Substitutions in an antibody Fv against a DUF1801 domain-containing protein from Actinomyces

Target sequence: MAQNKTRPTDVPVEDFLATATPRRREESRVLIDLMQGITGEPPVMWGPSIIGFGSYHYRYSSGRQGDAALAAFSPRKARMTIYLPDGCARHADALASLGPDSSTVSCVYVSRLSDIDLDVLNGIVTESVAHMRALPDQSQPAEES

Starting Fv, with each chain numbered sequentially: VH: EVQLVESGGGLIQPGGSLRLSCAASGLTISEYAMHWVRQAPGKGLEWVSVLFPSGSTNYADSVKGRFTISRNNSKNTLYLQMNSLRAEDTAIYYCARQSENSFDSWGQGTLVTVSS VL: DIQMTQSPSSVSASVGDRVTITCRASQGIDEELAWYQQKPGKAPQLLIYAADSLQSGVPPRFSGSGSGTDFTLTITSLQPEDFASYYCQQAYSWRSATFGGGTKVEIK

Structure prediction before any mutation:
């Protein structure tokens, strides 16, 4: 997840949602309930358009480091973006049964939430959050296993 | 039906103060991002300010420190307090509701003329 | 800080003509662009939101297209009531708004 340019902010999530389309507002409430239930964390604005839940610290081999949300989404007119910090490849089988979507390395794009299976999405996000929480301290040297 | 009606415009000398009102019906202004947009004579549209449901605000650089947006929820009315007025503030001032990422409702505007 | 460059600044056209107005953003704004029509002496009215979605009540001769930085408003058969000024507006930076400079459509 390329969040090294985005940071948590004090901007109220309700103000962002007040500018979204009515459909994206309702869909966002669904995703807030889902991700808050999974993470136990409140929604926070990360940068201008990402609604994030919890945080984790990352360190790349280059030494670049920062914080990113454990779960996140971004409601845009054309698509809903769902961020999977552990990458989409780990979820290939579940994504195949999710419904109409497309994906990159770490993002799932959905046109309408009503077109996908929310139970499958819940499972994907649950597994992703659990995976990220189980990762070792990122400050430790990487060792080949 | 949504209606926005601005009032309080007029002729004022530079350095003066004026308060604009935007009375709303058919919507609850505290549930929306409400904006002021102005248009100088013969010119294009210029965004001025926004007030969000949370009460947070933002302003164009040209008016920061001089203009204050506010609302009275019991009167369902948006306000723009304009202080230290300058000739370049001369414009028709519109209030507008933001919905669906655009300004879907506009008032008819009120003229503010700042002249010696 | 998103700049919107709108062109042309004016166009002379006849009833029945196709008119094309363009708007360019200084950075990518996805589909977060609106178009407004303003008749003389009147407030602006929303025509198109999200680059290509017609507002309720807008005639189908109006259409919008584009994404990213380059956007177009097209009137396919100009009618007498279409002689007006047109403005684009970015909705991407939602704590503010930036309008294009406007295009005046005049009868030839």
């Amino acid at each position: 997840m390329a969040q090294n340019k985005t940071r948590p902010t004090d901007v109220p999530v309700e103000d962002f949602l007040a500018t979204a389309t009515p459909r994206r507002r309702e869909e966002s409430r669904v995703l807030i309930d889902l991700m808050q239930g999974i993470t136990g964390e409140p929604p926070v604005m990360w940068g201008p358009s990402i609604i994030g839940f919890g945080s984790y610290h990352y360190r790349y081999s280059s030494g670049r480091q920062g914080d990113a949300a454990l779960a996140a989404f971004s409601p845009r007119k054309a698509r809903m973006t769902i961020y999977l910090p552990d990458g989409c490849a780990r979820h290939a089988d579940a994504l195949a049964s999710l419904g109409p979507d497309s994906s990159t390395v770490s993002c799932v794009y959905v046109s309408r939430l009503s077109d996908i299976d929310l139970d499958v999405l819940n499972g994907i996000v649950t597994e992703s959050v659990a995976h990220m929480r189980a990762l070792p301290d990122q400050s430790q040297p990487a060792e080949e296993s | 039906e949504v209606q926005l009606v601005e009032s309080g415009g007029g002729l004022i000398q530079p350095g003066g103060s004026l308060r604009l009102s935007c009375a709303a019906s058919g919507l609850t202004i505290s549930e929306y991002a409400m904006h002021w947009v102005r248009q100088a004579p013969g010119k294009g549209l210029e965004w001025v300010s926004v007030l969000f449901p949370s009460g947070s605000t933002n302003y164009a650089d040209s008016v920061k420190g001089r203009f204050t947006i506010s609302r009275n929820n019991s009167k369902n009315t948006l306000y723009l307090q304009m202080n230290s007025l300058r000739a370049e503030d001369t414009a028709i001032y519109y209030c507008a509701r933001q919905s669906e990422n655009s300004f879907d409702s506009w008032g008819q505007g009120t003229l503010v003329t700042v002249s010696s | 800080d998103i700049q919107m460059t709108q062109s042309p600044s004016s166009v002379s056209a006849s009833v029945g003509d196709r008119v094309t107005i363009t708007c360019r953003a200084s950075q990518g704004i996805d589909e977060e662009l609106a178009w407004y029509q303003q008749k003389p002496g009147k407030a602006p009215q929303l025509l198109i939101y999200a680059a290509d979605s017609l507002q309720s009540g807008v005639p189908p001769r109006f259409s919008g297209s584009g994404s990213g930085t380059d956007f177009t408003l097209t009137i396919t058969s100009l009618q007498p009531e279409d002689f007006a000024s047109y403005y684009c507006q970015q909705a991407y930076s939602w704590r503010s708004a930036t309008f294009g400079g406007g295009t005046k459509v005049e009868i030839k």

Nothing here is measured in a lab: every structure and every outcome is a computed prediction.

1. Q: The starting Fv is the first template, the best design so far against which a candidate is compared. Its light W94, in CDR-L3, rests against target V11, D15, F16 and T19 and hydrogen bonds to the backbone of target P48. Does light W94→H reduce the predicted affinity?

A: Yes, sharply. The candidate has no reliable modelled pose. Histidine is smaller and more polar than tryptophan, and probably cannot cover this partly hydrophobic patch while also reaching the target backbone.

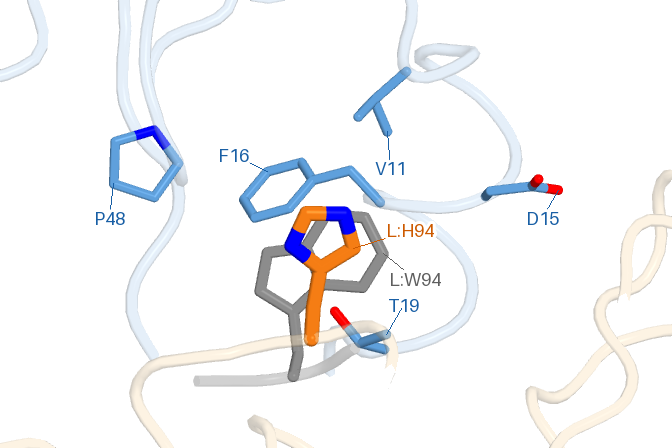
Light W94→H beside target V11, D15, F16, T19 and P48, with the old side chain gray, the new one orange and target residues blue. Only one of the repeated predictions is pictured each time, with dashes for its possible hydrogen bonds; the text follows the consensus of the predictions, so the two can differ.

2. Q: Heavy S54, in CDR-H2, lies against target E14 and hydrogen bonds to E14 and D15 through its backbone and to D15 through its side chain. Light S53, in CDR-L2, hydrogen bonds to target K77. Should heavy S54→K with light S53→P be avoided?

A: Yes, predicted binding drops steeply, and no dependable pose emerges. Lysine may crowd the target helix, while proline removes a hydroxyl and constrains its loop. Either could be responsible.

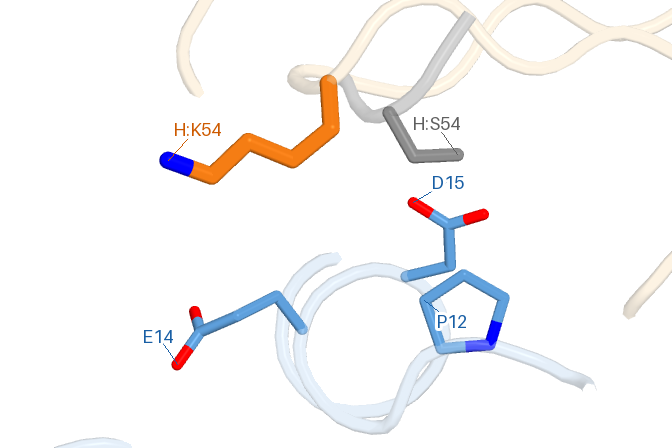
Heavy S54→K beside target P12, E14 and D15.

3. Q: Heavy S54→K, at the serine bonded to target E14 and D15, now comes with light E32→D, at a CDR-L1 salt bridge to target R76. How does this candidate bind compared with the template?

A: It is predicted to bind more weakly. Light D32 keeps the salt bridge and heavy E100 gains contact with target K77, but heavy K54 only leans on target E14, without the serine's hydrogen bonds. Their loss may contribute, though the substitutions are not separated.

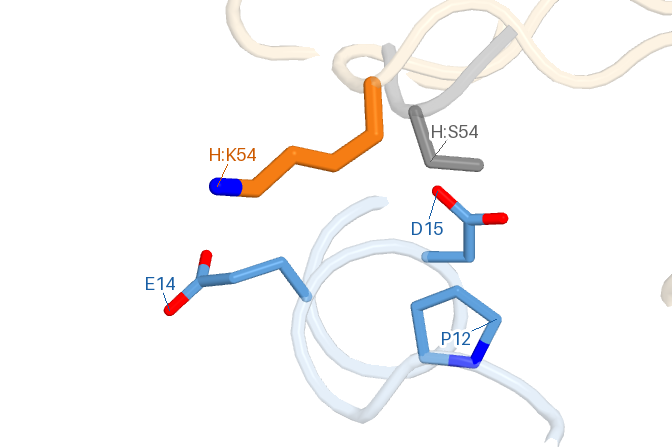
Heavy S54→K with target P12, E14 and D15 nearby.

4. Q: Heavy F52, in CDR-H2, sits against target D15. Does heavy F52→T lower the predicted affinity?

A: Yes, it does. Threonine still touches target D15 and even adds a hydrogen bond to it. The broad aromatic ring apparently offers more against this helix than a small polar side chain can.

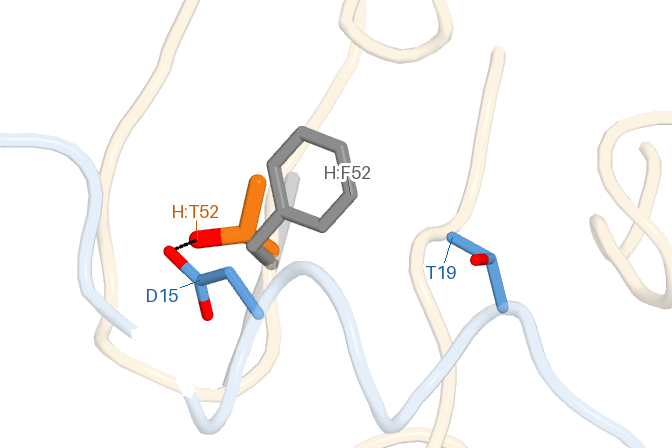
Heavy F52→T beside target D15 and T19.

5. Q: Heavy Q98, in CDR-H3, rests on target T19, and light S53 hydrogen bonds to target K77. Should heavy Q98→S with light S53→Q be avoided?

A: Yes, modelled binding falls. Heavy S98 only grazes target A18 and T19, and light Q53 trades the hydrogen bond for contact with target A78. Heavy E100 shifts from target T21 to R76 and K77. The backbone bond from heavy N101 to target T19 disappears, as does the salt bridge from light D30 to target R76. Together the substitutions seem to unsettle CDR-H3's hold on the helix.

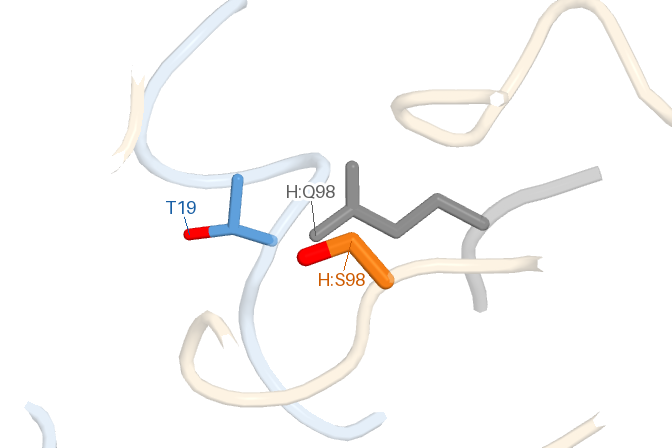
Heavy Q98→S beside target T19.

6. Q: Light Y49, a framework residue, lies against target K77. How does the light Y49→R candidate bind compared with the template?

A: It is expected to bind about as well, and the template stays. Arginine puts a positive charge close to target K77, which would ordinarily be unfavorable. Perhaps these flexible side chains can turn their charges toward solvent.

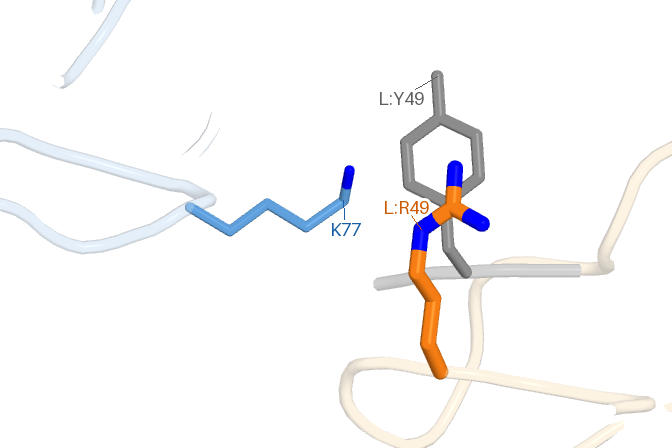
Light Y49→R beside target K77.

7. Q: Heavy A33, in CDR-H1, has no consistent contact with the target. Does heavy A33→G reduce the predicted affinity?

A: No, it raises it, and this candidate becomes the template. Glycine just brushes target A18, while heavy S56 loses its hydrogen bond to target D15. These contacts do not explain the gain. Removing the methyl group may let the neighboring loops settle better against the helix.

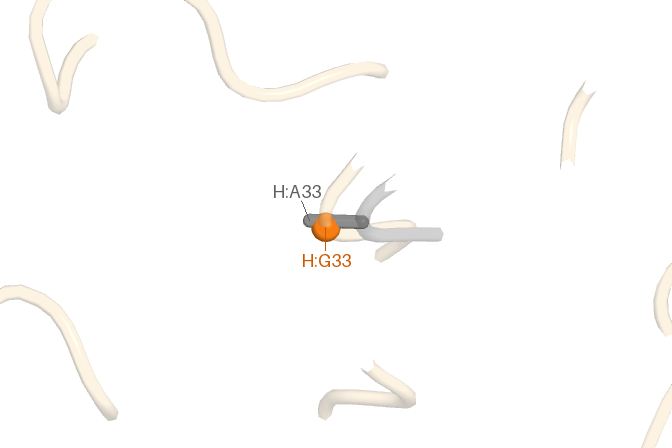
Heavy A33→G, with no target residue close enough to be drawn.

8. Q: Heavy S56, in CDR-H2, now only skims target D15, and light E32 forms a salt bridge with target R76. Should heavy S56→T with light E32→D be avoided?

A: Not necessarily; the pair is roughly neutral in the prediction and is not carried forward. Heavy T56 hydrogen bonds to target D15, and light D32 holds the salt bridge. Both substitutions preserve the original chemistry, and the restored bond brings no evident benefit.

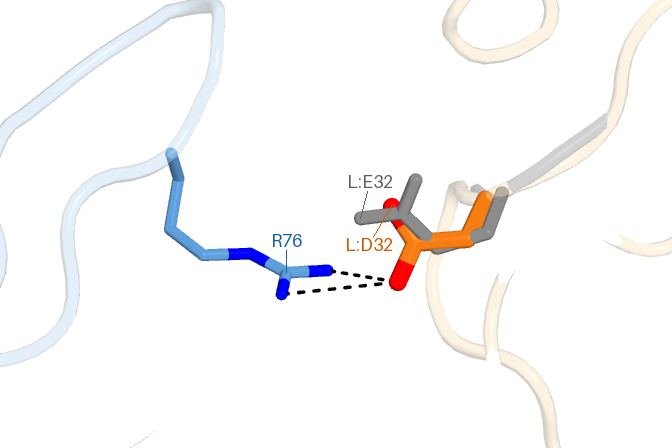
Light E32→D beside target R76.

9. Q: In the current template, heavy S54 nestles against target P12 and E14 and hydrogen bonds to E14 and D15. Light Y49 contacts target K77. How does a candidate with heavy S54→R and light Y49→F bind by comparison?

A: It is predicted to bind far more weakly, with no trustworthy pose. Light position 49 has already tolerated a more drastic substitution, so suspicion falls on heavy R54. Its bulk may outweigh any attraction to the target's acidic residues.

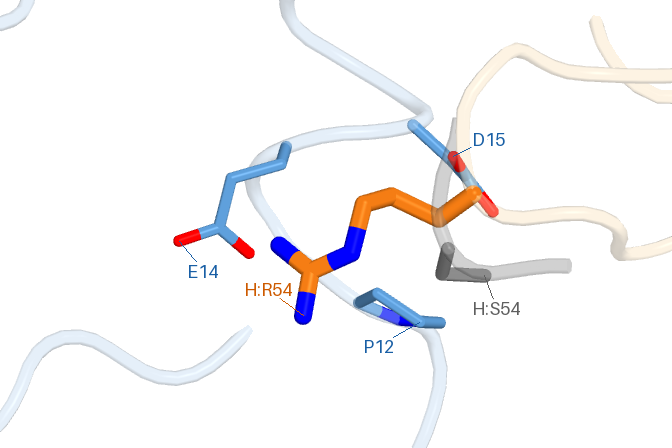
Heavy S54→R beside target P12, E14 and D15.

10. Q: Heavy F52 rests on target D15, and light Y92, in CDR-L3, on target P48. Does heavy F52→I with light Y92→R reduce the predicted affinity?

A: Yes, greatly, and the candidate has no convincing pose. Each substitution removes an aromatic ring, a shape well suited to lying against a helix or a proline. Both losses may matter, but their shares are unknown.

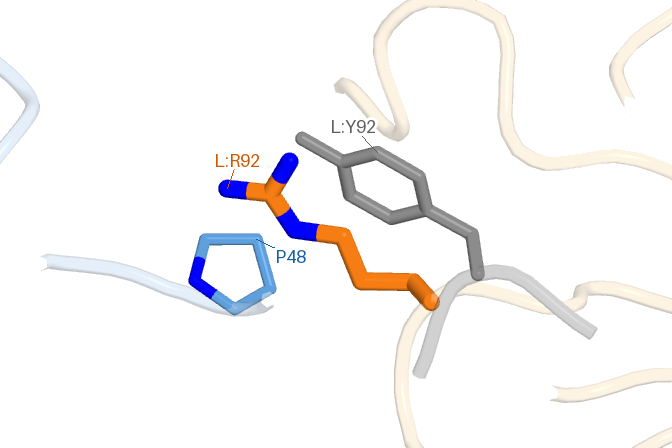
Light Y92→R beside target P48.

11. Q: Heavy S54 hydrogen bonds to target E14 and D15, and heavy Q98 contacts target T19. Should heavy S54→V with heavy Q98→N be avoided?

A: Yes, computed binding falls a long way. Heavy V54 touches target P12, E14 and D15, but keeps only the backbone bond to D15. Heavy N98 scarcely reaches target A18 and T19, and heavy S56 regains its bond to target D15. A branched side chain in a snug site and a shortened reach toward the helix are both plausible causes.

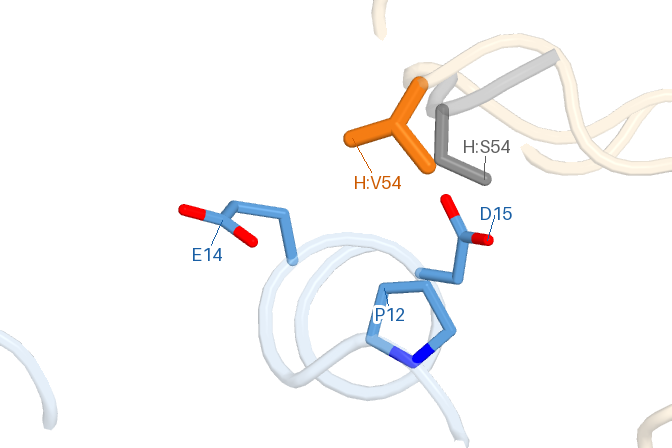
Heavy S54→V beside target P12, E14 and D15.

12. Q: Heavy E31, in CDR-H1, grazes target A18, and light R95, in CDR-L3, lies against target V11. How does a candidate with heavy E31→D and light R95→Y bind relative to the template?

A: Its predicted binding is much weaker. Heavy D31 makes a backbone hydrogen bond to target R25, while light Y95 has no lasting target contact. Losing the arginine's reach to V11 may contribute, but these modest changes do not readily explain so large a drop.

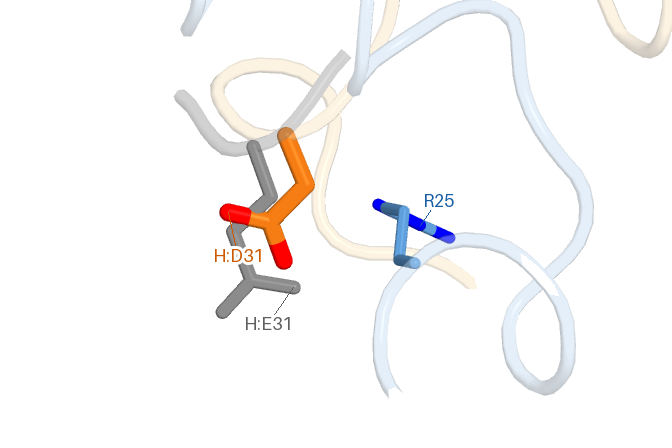
Heavy E31→D beside target R25.

13. Q: Heavy S54 sits by target P12, E14 and D15, and light Y92 covers target P48. Does heavy S54→Y with light Y92→V lower the predicted affinity?

A: Yes, by a wide margin. Heavy Y54 touches target P12 and E14 but retains only the backbone bond to D15, and light V92 no longer reaches the target. Heavy S56 gains bonds to target D15 and heavy F52 meets target T19, while heavy N101 loses a side-chain bond to T19. Crowding at one site and lost coverage at the other may both count.

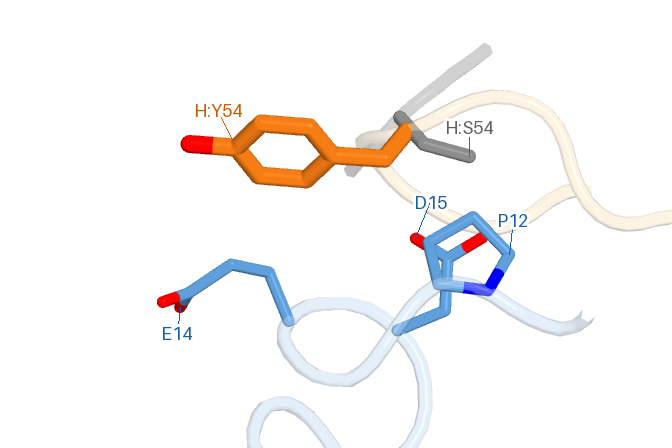
Heavy S54→Y beside target P12, E14 and D15.

14. Q: Heavy P53, in CDR-H2, presses on target A18, and heavy S99, in CDR-H3, has only a faint contact with target T19. Should heavy P53→S with heavy S99→G be avoided?

A: Yes, predicted binding suffers badly, and no reliable pose is found. Removing a proline and introducing a glycine both add backbone freedom, which may loosen the loops that meet the helix.

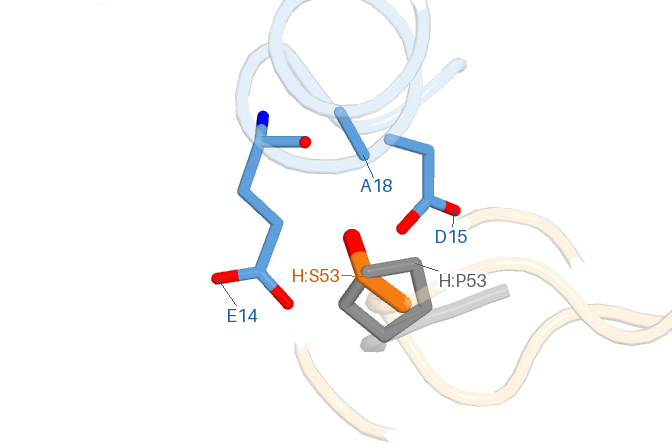
Heavy P53→S, laid onto the template's pose, beside target E14, D15 and A18.

15. Q: Heavy S102, in CDR-H3, makes no consistent target contact, and light E32 pairs with target R76. How does a candidate with heavy S102→A and light E32→D bind compared with the template?

A: It is predicted to bind more tightly, and both substitutions enter the template. Light D32 keeps the salt bridge, heavy A102 stays off the target, and heavy N101 loses its side-chain bond to target T19. The contacts leave the gain unexplained. Alanine may subtly reshape CDR-H3, but neither substitution is tested alone.

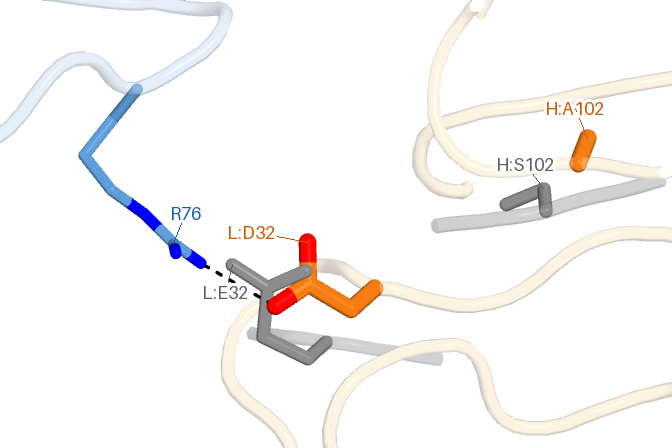
Light E32→D and heavy S102→A, with target R76.

16. Q: Light D30, in CDR-L1, forms a salt bridge with target R76, while light Q55, in CDR-L2, has no regular target contact. Does light D30→I with light Q55→R reduce the predicted affinity?

A: No, it increases it, and the pair is carried into the template. Light I30 only brushes target R76, but light E31 takes over the salt bridge, alongside light D32. Light R55 remains off the target. The arginine may be served as well or better by its new partner, though the gain cannot be assigned to either substitution.

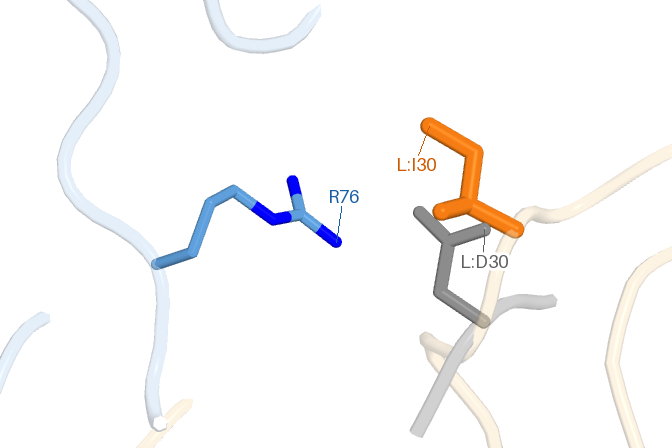
Light D30→I beside target R76.

17. Q: Heavy S54 touches target P12 and E14 and hydrogen bonds to target D15 through both backbone and side chain. Should heavy S54→H be avoided?

A: Yes, modelled binding drops severely, and the template is unchanged. Histidine keeps these hydrogen bonds and touches target E14 and D15, but loses P12. Heavy S56 gains a bond to target D15, while heavy P53 loses contact with it. This lone substitution suggests that size and fit matter here beyond hydrogen bonding, consistent with the poor predictions for candidates carrying lysine, arginine, valine or tyrosine.

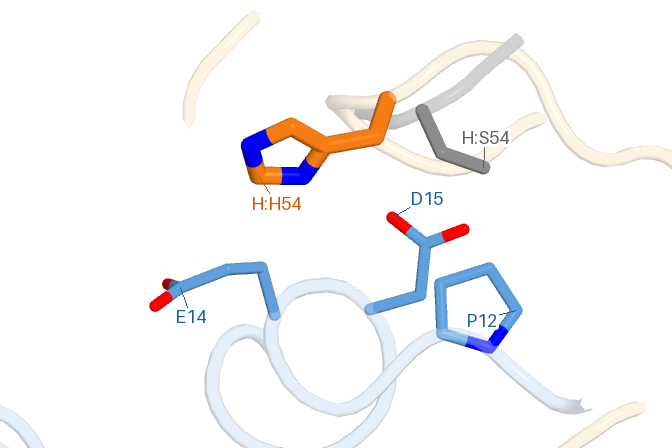
Heavy S54→H beside target P12, E14 and D15.

The best design overall is candidate 16, carrying heavy A33→G and S102→A and light D30→I, E32→D and Q55→R. It is predicted to bind far better than the starting Fv, and its interface is modelled with confidence.

Final sequence: VH: EVQLVESGGGLIQPGGSLRLSCAASGLTISEYGMHWVRQAPGKGLEWVSVLFPSGSTNYADSVKGRFTISRNNSKNTLYLQMNSLRAEDTAIYYCARQSENAFDSWGQGTLVTVSS VL: DIQMTQSPSSVSASVGDRVTITCRASQGIIEDLAWYQQKPGKAPQLLIYAADSLRSGVPPRFSGSGSGTDFTLTITSLQPEDFASYYCQQAYSWRSATFGGGTKVEIK

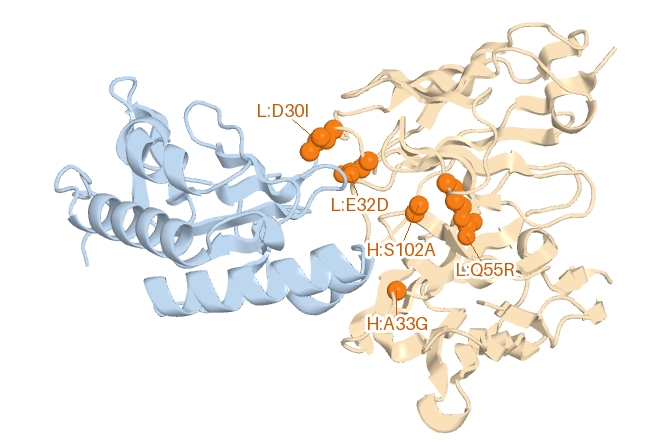
The whole final complex, with the target pale blue, the binder pale orange and side chains that differ from the start as orange spheres.

What does this target want from a binder? The predictions favor a close fit around its helix from E14 to T19. That means a small serine at heavy 54 beside target D15, an aromatic ring at heavy 52, and a large tryptophan at light 94 spanning the helix and target V11 and P48. Heavy E100 and N101 hold target T19 through backbone hydrogen bonds, and glycine is preferred to alanine at heavy 33. Heavy P53 and Q98 and light Y92 and R95 also look worth keeping, although each is replaced only alongside another substitution.

At the target's basic loop, the predictions favor acidic CDR-L1 side chains facing R76, supplied in the final design by light E31 and D32. Light position 49, beside target K77, accepts either tyrosine or arginine.

The predictions argue against enlarging heavy S54, even with a positive charge aimed at the nearby acids, and against shrinking heavy F52 or light W94. They also caution against judging a substitution by an added hydrogen bond alone: the predicted gains come with little new contact, and each involves a residue with no steady hold on the target beforehand.